Nanobody design against an acidic, partly nonpolar site on HisH

This site on the imidazole glycerol phosphate synthase subunit HisH, from a Marinimicrobia bacterium, sets valines and aromatic rings beside a cluster of acidic residues. A binder has to cover the nonpolar surface without stranding the neighbouring polar groups, which pay for losing their water unless they find new partners. All structures and effects described here come from computational prediction, and real binding may differ.

Target: MNKRYALIGIVDYGAGNIGSLSNALTHLQIKHEISSTPKKLSICDGIILPGVGAFQAAIQKLENCDLIPFLKDWAISNKPFLGICLGMQLMLDSSEEDGEHEGLGLIKGKVSPLVDPPRSIHIGWNLVKPVQSFRALQKSEYAYFVHSFACYPEDVDIVIGVTTYGDQFTSMFKRKNMIGVQFHPEKSQRFGLKLLKEFSNKLI

Starting nanobody, numbered sequentially along the chain: EVQLQASGGGLVQAGGSLRLSCAASRSLLIFITMGWYRQAPGKQRELVASINDGGTTNYPDSVKGRFAISRDNAENTVYLQMNSLKPEDTAVYYCNTEFWFGREFWGQGTQVTVSS

Predicted complex (target, then binder):
Amino acid sequence: MNKRYALIGIVDYGAGNIGSLSNALTHLQIKHEISSTPKKLSICDGIILPGVGAFQAAIQKLENCDLIPFLKDWAISNKPFLGICLGMQLMLDSSEEDGEHEGLGLIKGKVSPLVDPPRSIHIGWNLVKPVQSFRALQKSEYAYFVHSFACYPEDVDIVIGVTTYGDQFTSMFKRKNMIGVQFHPEKSQRFGLKLLKEFSNKLI
Amino acid sequence: EVQLQASGGGLVQAGGSLRLSCAASRSLLIFITMGWYRQAPGKQRELVASINDGGTTNYPDSVKGRFAISRDNAENTVYLQMNSLKPEDTAVYYCNTEFWFGREFWGQGTQVTVSS
């Protein structure tokens, strides 16, 4: 028997561009479930935590959906966990966006404003430069960014890719089953689609 | 863990040249700043050259015009070219890299001895 396709859960807590992500997964022929409930997400083989907008508001929305304990439990499982943009940031200990706010505490480090950026918001195509071996990122790749805060993990060994916009920031990390990307793979053409495909196939 | 391996030291006559190398166990692209420091016996460690991720270099007056820092990102190696060496340059030379929030990694030193 061919193995059944993986079921990817998209965490829908009301703060993310679910449509574009769902369209990308559909194009890749990846089965997925969009849900705001731990029960429906718990049957998935991997999950994607998307997000745009304000860090504190997103944390509150996750709490209102009873998702915080679920996401923490998922993080200690060996099942794939991908954070995209704000979702990547939520995985860290804290954020300086609009004060000081606690994150999910899955990745040691903090979210801080971009340092010396040419413009206050980083919008557009930019290079993701690999800083260690990673199947989906074997050379520098262009990806689409829209953010004004970035992740600064404490552990250098989890940083997979870096991007320069003013000073350098983490554009991709991996720690065990957890992957975070600051760019939007659903908007990053061939590179973004390759990343989503390899994630869903547990290749990365 | 970041490992830095400095090499290239030795004994050289005054006026001579040496090139120090620092091989990193990680891509140099992950670091904000890379640099060379030196420490003579009984003295404080002092900066002799730095280069940031944008390629901007910095030197103290004591070595400016004589020392040049460079890097090879393909080889993950930082270099210090030392020309017109003086006995006062005698020291143990250390390479260093800086990650965000001031976190630093240091190599073991390499001895440079300049004889008159």

Initially, the binder's CDR1 lies against target V131, V156, V159 and Q168, and pairs with D157. Its CDR3 reaches V156 and the strands carrying K110, Y152 and F169.

For the S27A+L29I variant, the predicted strength of binding falls sharply. In the starting CDR1, S27 rests on target V131 and L29 makes a backbone hydrogen bond to target Q168. The variant has no reliable pose. Losing a hydroxyl or adding a branch near the backbone could disturb the loop, but the two mutations cannot be separated.

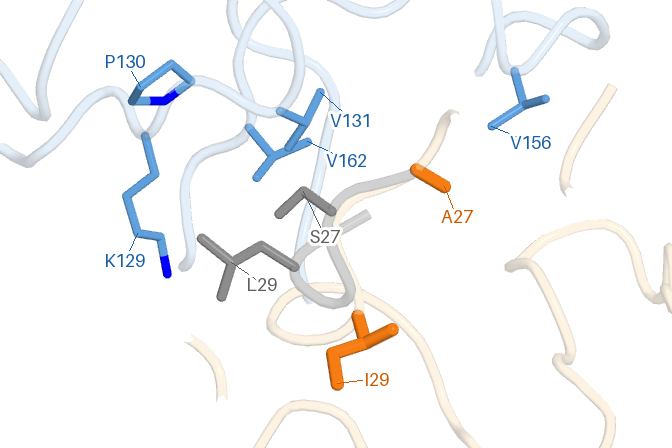
S27A+L29I laid onto the earlier pose near target K129 and V131, with old side chains gray, new ones orange and target residues blue. The close-ups each come from a single predicted structure, whose polar contacts are dashed; the discussion ignores those that don't recur across predictions.

W100F is predicted to give a much poorer binder than the starting design. This CDR3 tryptophan covers target Y152, P153, F169 and T170 and hydrogen-bonds to the P153 backbone. Phenylalanine is smaller and has no ring NH, either of which may matter, and no dependable pose emerges.

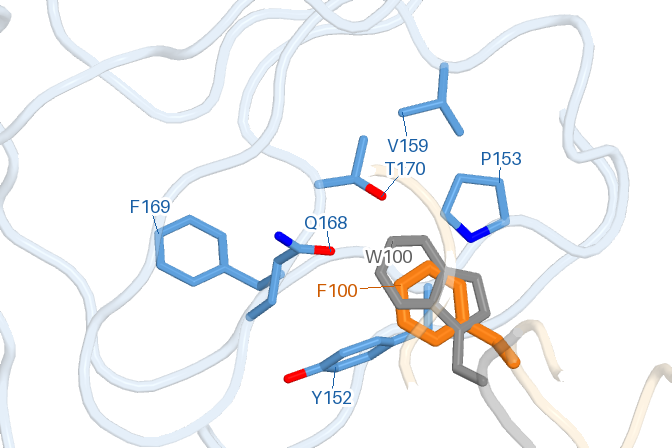
W100F beside target Y152, P153 and F169.

In this binder, I30F greatly reduces modelled binding. I30 of CDR1 fits against target V131, V156 and V159, with a backbone hydrogen bond to Q168. The variant cannot be placed with confidence, perhaps because a broad, rigid ring does not fit among the valines.

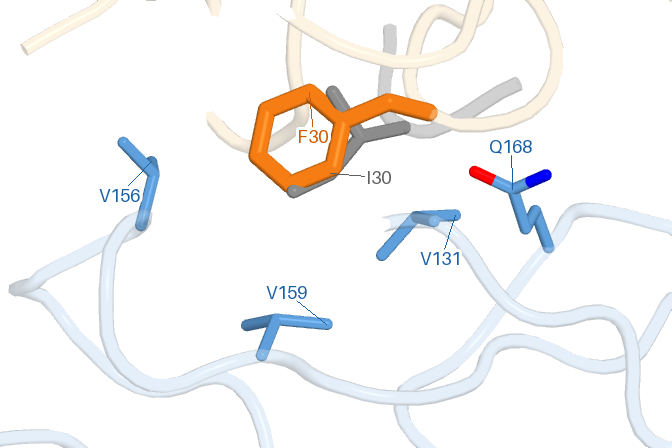
I30F among target V131, V156 and V159.

R26K is expected to leave the binder holding the target about as tightly. Lysine preserves the salt bridge from CDR1 to target D157, suggesting that either positive side chain serves. R26 stays.

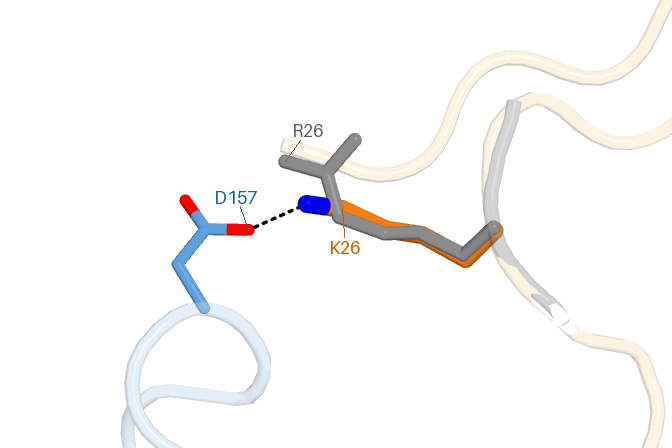
R26K next to target D157.

With F31S, the computed strength of binding drops steeply. F31 of CDR1 only grazes target Q168, so its contacts do not explain why the serine variant lacks a reliable pose. The ring may support the loop's own shape.

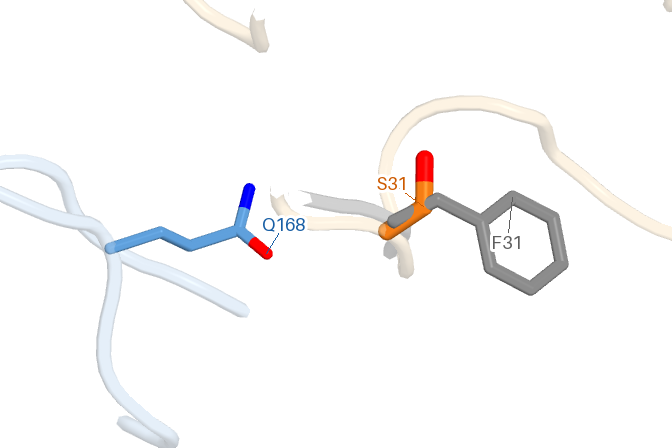
F31S near target Q168.

I30E is predicted to make a far weaker binder, and its placement is uncertain. Glutamate would put a charge where isoleucine meets the three target valines, which offer nothing to replace its water.

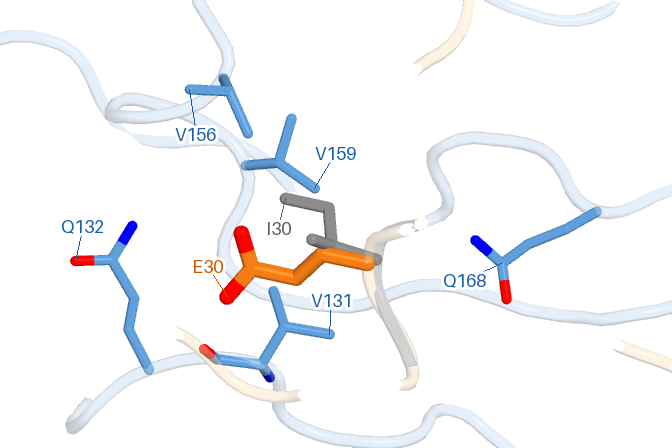
I30E laid onto the earlier pose, near target V131, V156 and V159.

F101Y boosts predicted binding. In CDR3, phenylalanine lies against target K110 and Y152. Tyrosine hydrogen-bonds to the backbone of both and packs against Y152 and E154, so its hydroxyl plausibly anchors the ring to these strands. Elsewhere, binder F99 gains contact with target D155, I30 and W100 lose their hydrogen bonds, and E1 comes close to the like charge of target D157. The F101Y variant becomes the best design so far.

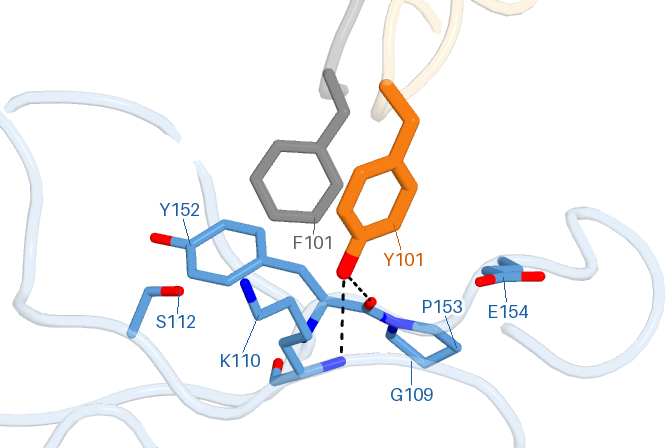
F101Y beside target K110, Y152 and E154.

F99Y is expected to leave binding about as tight as in the best design so far. This CDR3 ring keeps its contacts with target D155 and V156, and adds E154 and a hydrogen bond to the P153 backbone. The new bond may only repay the cost of desolvating the hydroxyl. The mutation is not kept here.

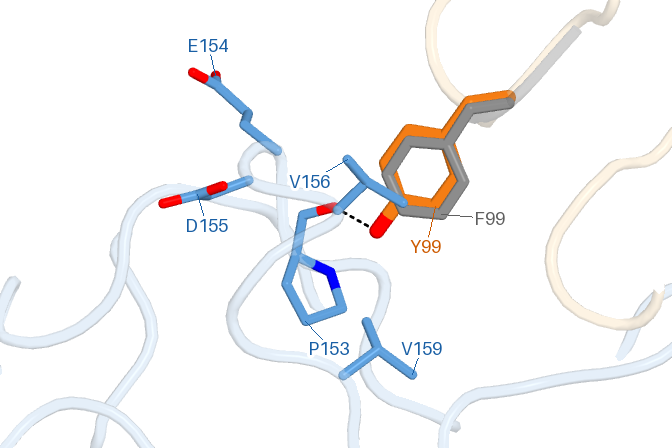
F99Y along target P153, E154, D155 and V156.

For the Y101G variant, the modelled strength of binding shrinks. Glycine makes no lasting contact, giving up the hydrogen bonds to target K110 and Y152 and the packing on Y152 and E154. It may also loosen CDR3.

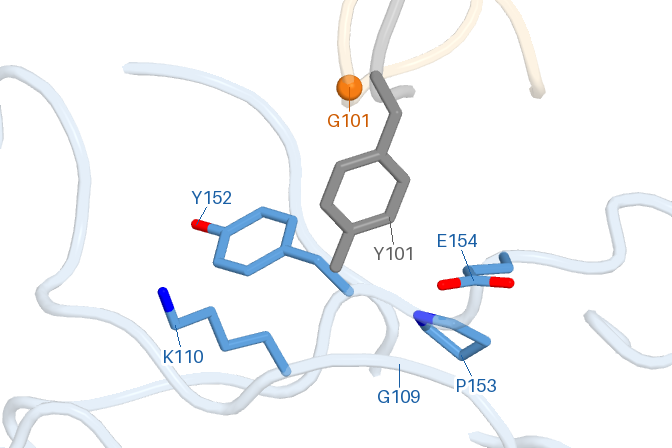
Y101G near target K110, Y152 and E154.

F99I yields a poorer predicted binder than the best design so far. Where the ring covers target D155 and V156, isoleucine just brushes V156. Binder W100 also trades target F169 for V159, and Y101 loses its bond to K110. Nonpolar character alone seems insufficient without the ring's reach.

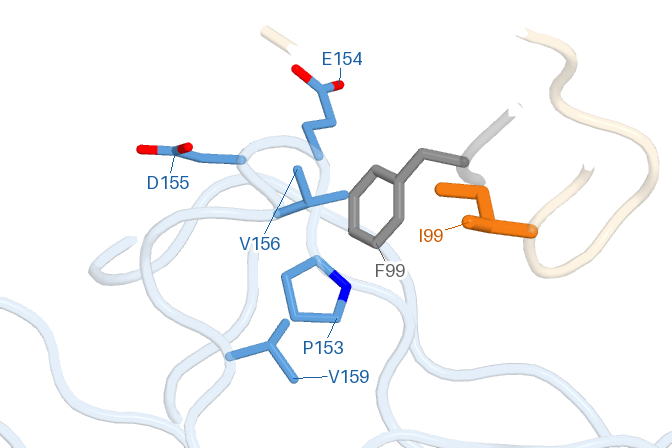
F99I beside target D155 and V156.

W100T reduces computed binding. Threonine touches target Y152 and hydrogen-bonds to the P153 backbone, but loses the packing on P153 and F169. The penalty is milder than with phenylalanine, though in a different background, so size alone may not explain the preference for tryptophan.

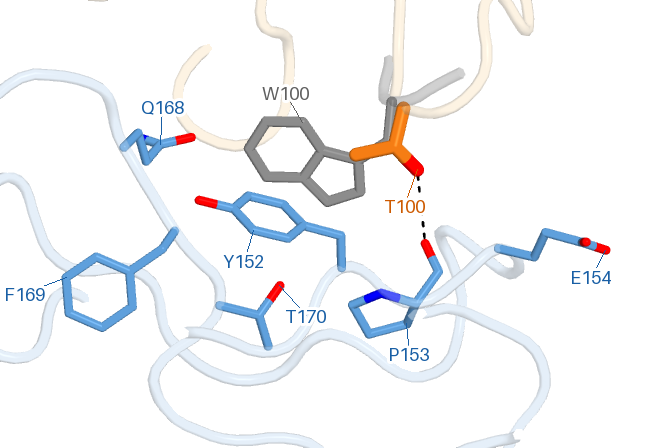
W100T near target Y152, P153 and F169.

Y101W is expected to leave the binder holding the target far less tightly. Tryptophan lies on target K110 and Y152 but makes neither of tyrosine's hydrogen bonds. Binder W100 regains its bond to target P153, while F99 loses D155. Since even glycine costs less, the larger ring may be pushing the loop out of position.

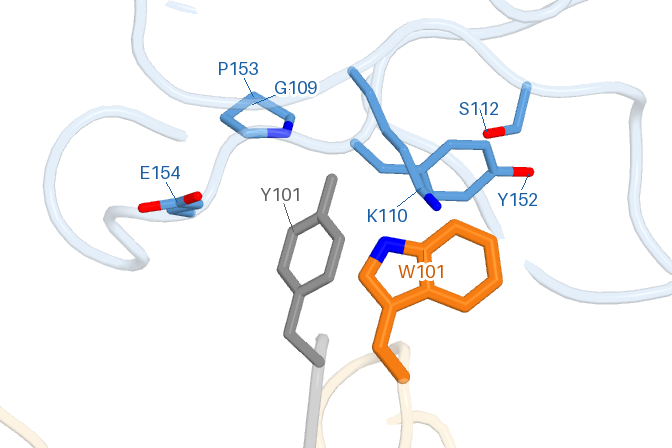
Y101W against target K110 and Y152.

For the D53N+F99Y variant, the predicted strength of binding grows. In CDR2, D53 scarcely reaches target Q168, whereas N53 hydrogen-bonds to it. Y99 again adds the P153 backbone bond and contact with E154. Binder L29 gains target K129, and V2 loses V156. F99Y alone is neutral in this background, which points to D53N or the combination. A neutral amide may be easier to bury beside Q168 than a carboxylate. Both mutations join F101Y in the best design so far.

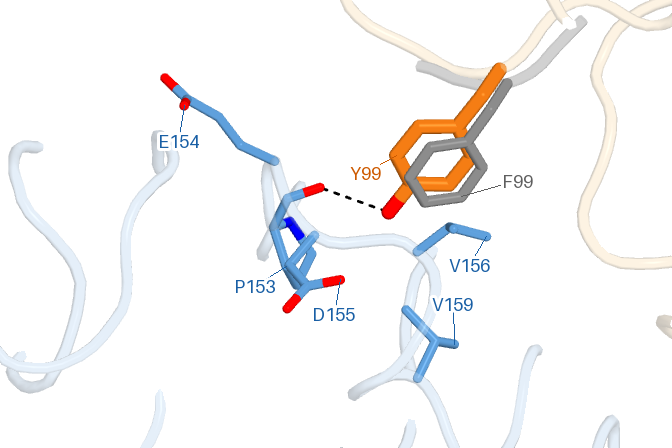
The F99Y mutation of this pair, beside target P153, E154, D155 and V156.

I30V is predicted to be on par with the best design so far. Valine touches the same three target valines despite having one carbon fewer. Given the phenylalanine and glutamate results, this spot appears to suit a compact aliphatic side chain. I30 stays.

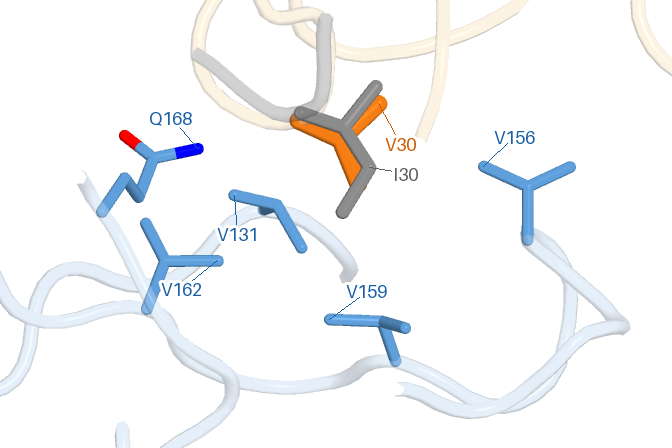
I30V among target V131, V156 and V159.

In this binder, S27G strengthens modelled binding. Serine's packing on target V131 gives way to a hydrogen bond between the two backbones, possibly because glycine lets CDR1 bend closer. Binder F31 gains a backbone bond to target Q168, V2 returns to V156, and W100 shifts from P153 and T170 toward Q168. S27G is carried forward.

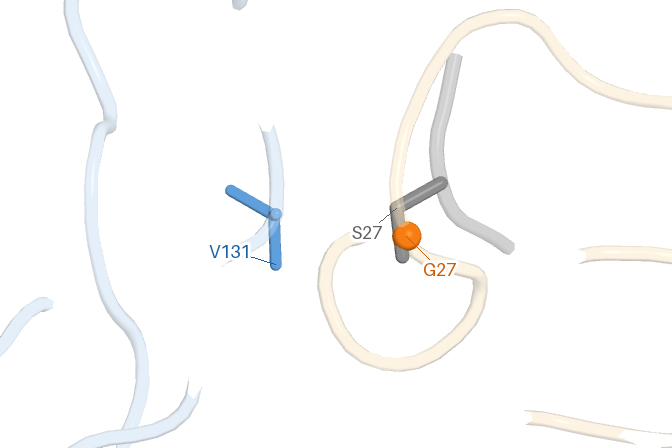
S27G next to target V131.

Y99H is expected to leave the binder gripping much less tightly. Tyrosine spans target E154, D155 and V156 and bonds to the P153 backbone, while the histidine variant has no trustworthy pose. Phenylalanine works here without that bond, so histidine's smaller, more polar ring is the likelier problem.

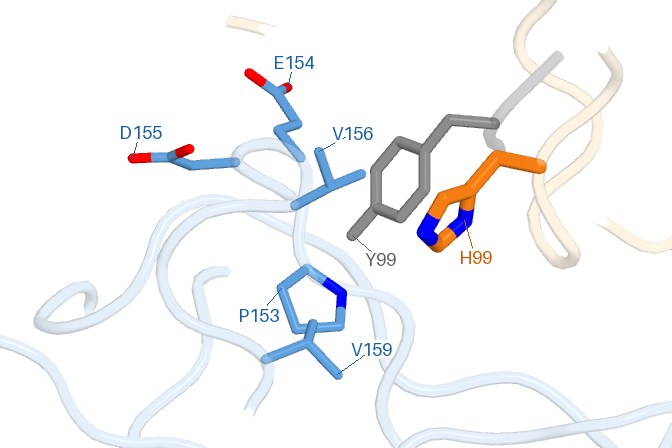
Y99H near target P153, E154, D155 and V156.

With F105N, the computed strength of binding falls greatly. F105 of CDR3 packs on target V156, but asparagine holds no consistent contact. Binder V2 also loses V156, R26 loses Q132 and G27 loses its bond to V131. New contacts from R26, L29 and W100 do not compensate, suggesting that the ring both covers V156 and steadies neighbouring parts of the binder.

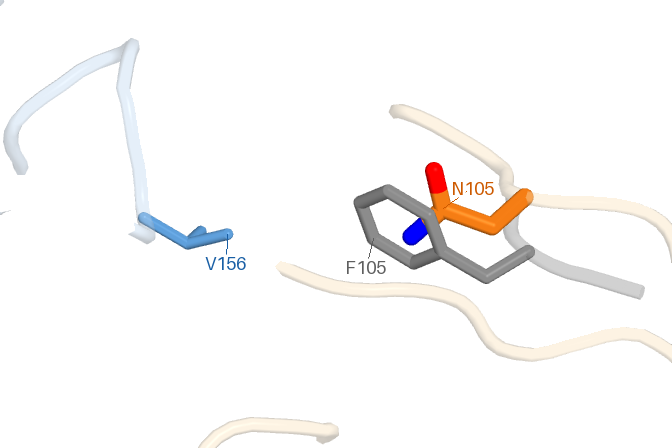
F105N beside target V156.

The best design overall is S27G+D53N+F99Y+F101Y, which has a confidently modelled interface and is predicted to bind far better than the start.

Final sequence: EVQLQASGGGLVQAGGSLRLSCAASRGLLIFITMGWYRQAPGKQRELVASINNGGTTNYPDSVKGRFAISRDNAENTVYLQMNSLKPEDTAVYYCNTEYWYGREFWGQGTQVTVSS

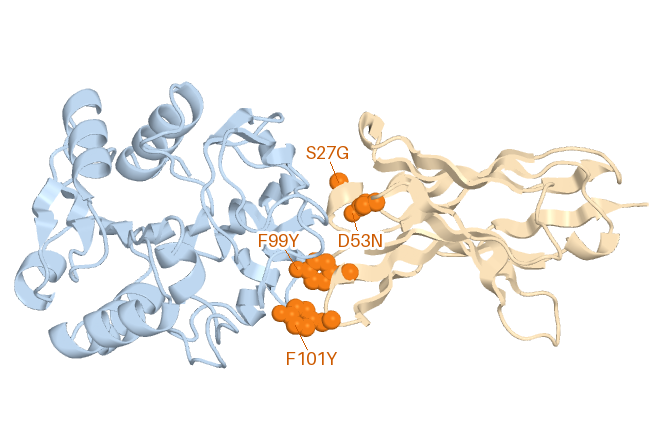
The final complex, with the target pale blue, the binder pale orange and the side chains that differ from the start as orange spheres.

The predictions favor nonpolar cover for the target's valines: isoleucine or valine at binder position 30, phenylalanine at 105, and tyrosine or phenylalanine at 99. They favor tryptophan at 100 over target Y152 and F169, and tyrosine at 101 to bond with the K110 and Y152 backbone. Around this core, they favor glycine at 27 for a backbone bond to target V131, arginine or lysine at 26 facing D157, and asparagine at 53 facing Q168, tested only alongside Y99. F31 is worth keeping despite its slight side-chain contact. The changes to avoid are a ring or negative charge at 30, isoleucine or histidine at 99, phenylalanine or threonine at 100, glycine or tryptophan at 101, small polar residues at 31 or 105, and the S27A+L29I pair.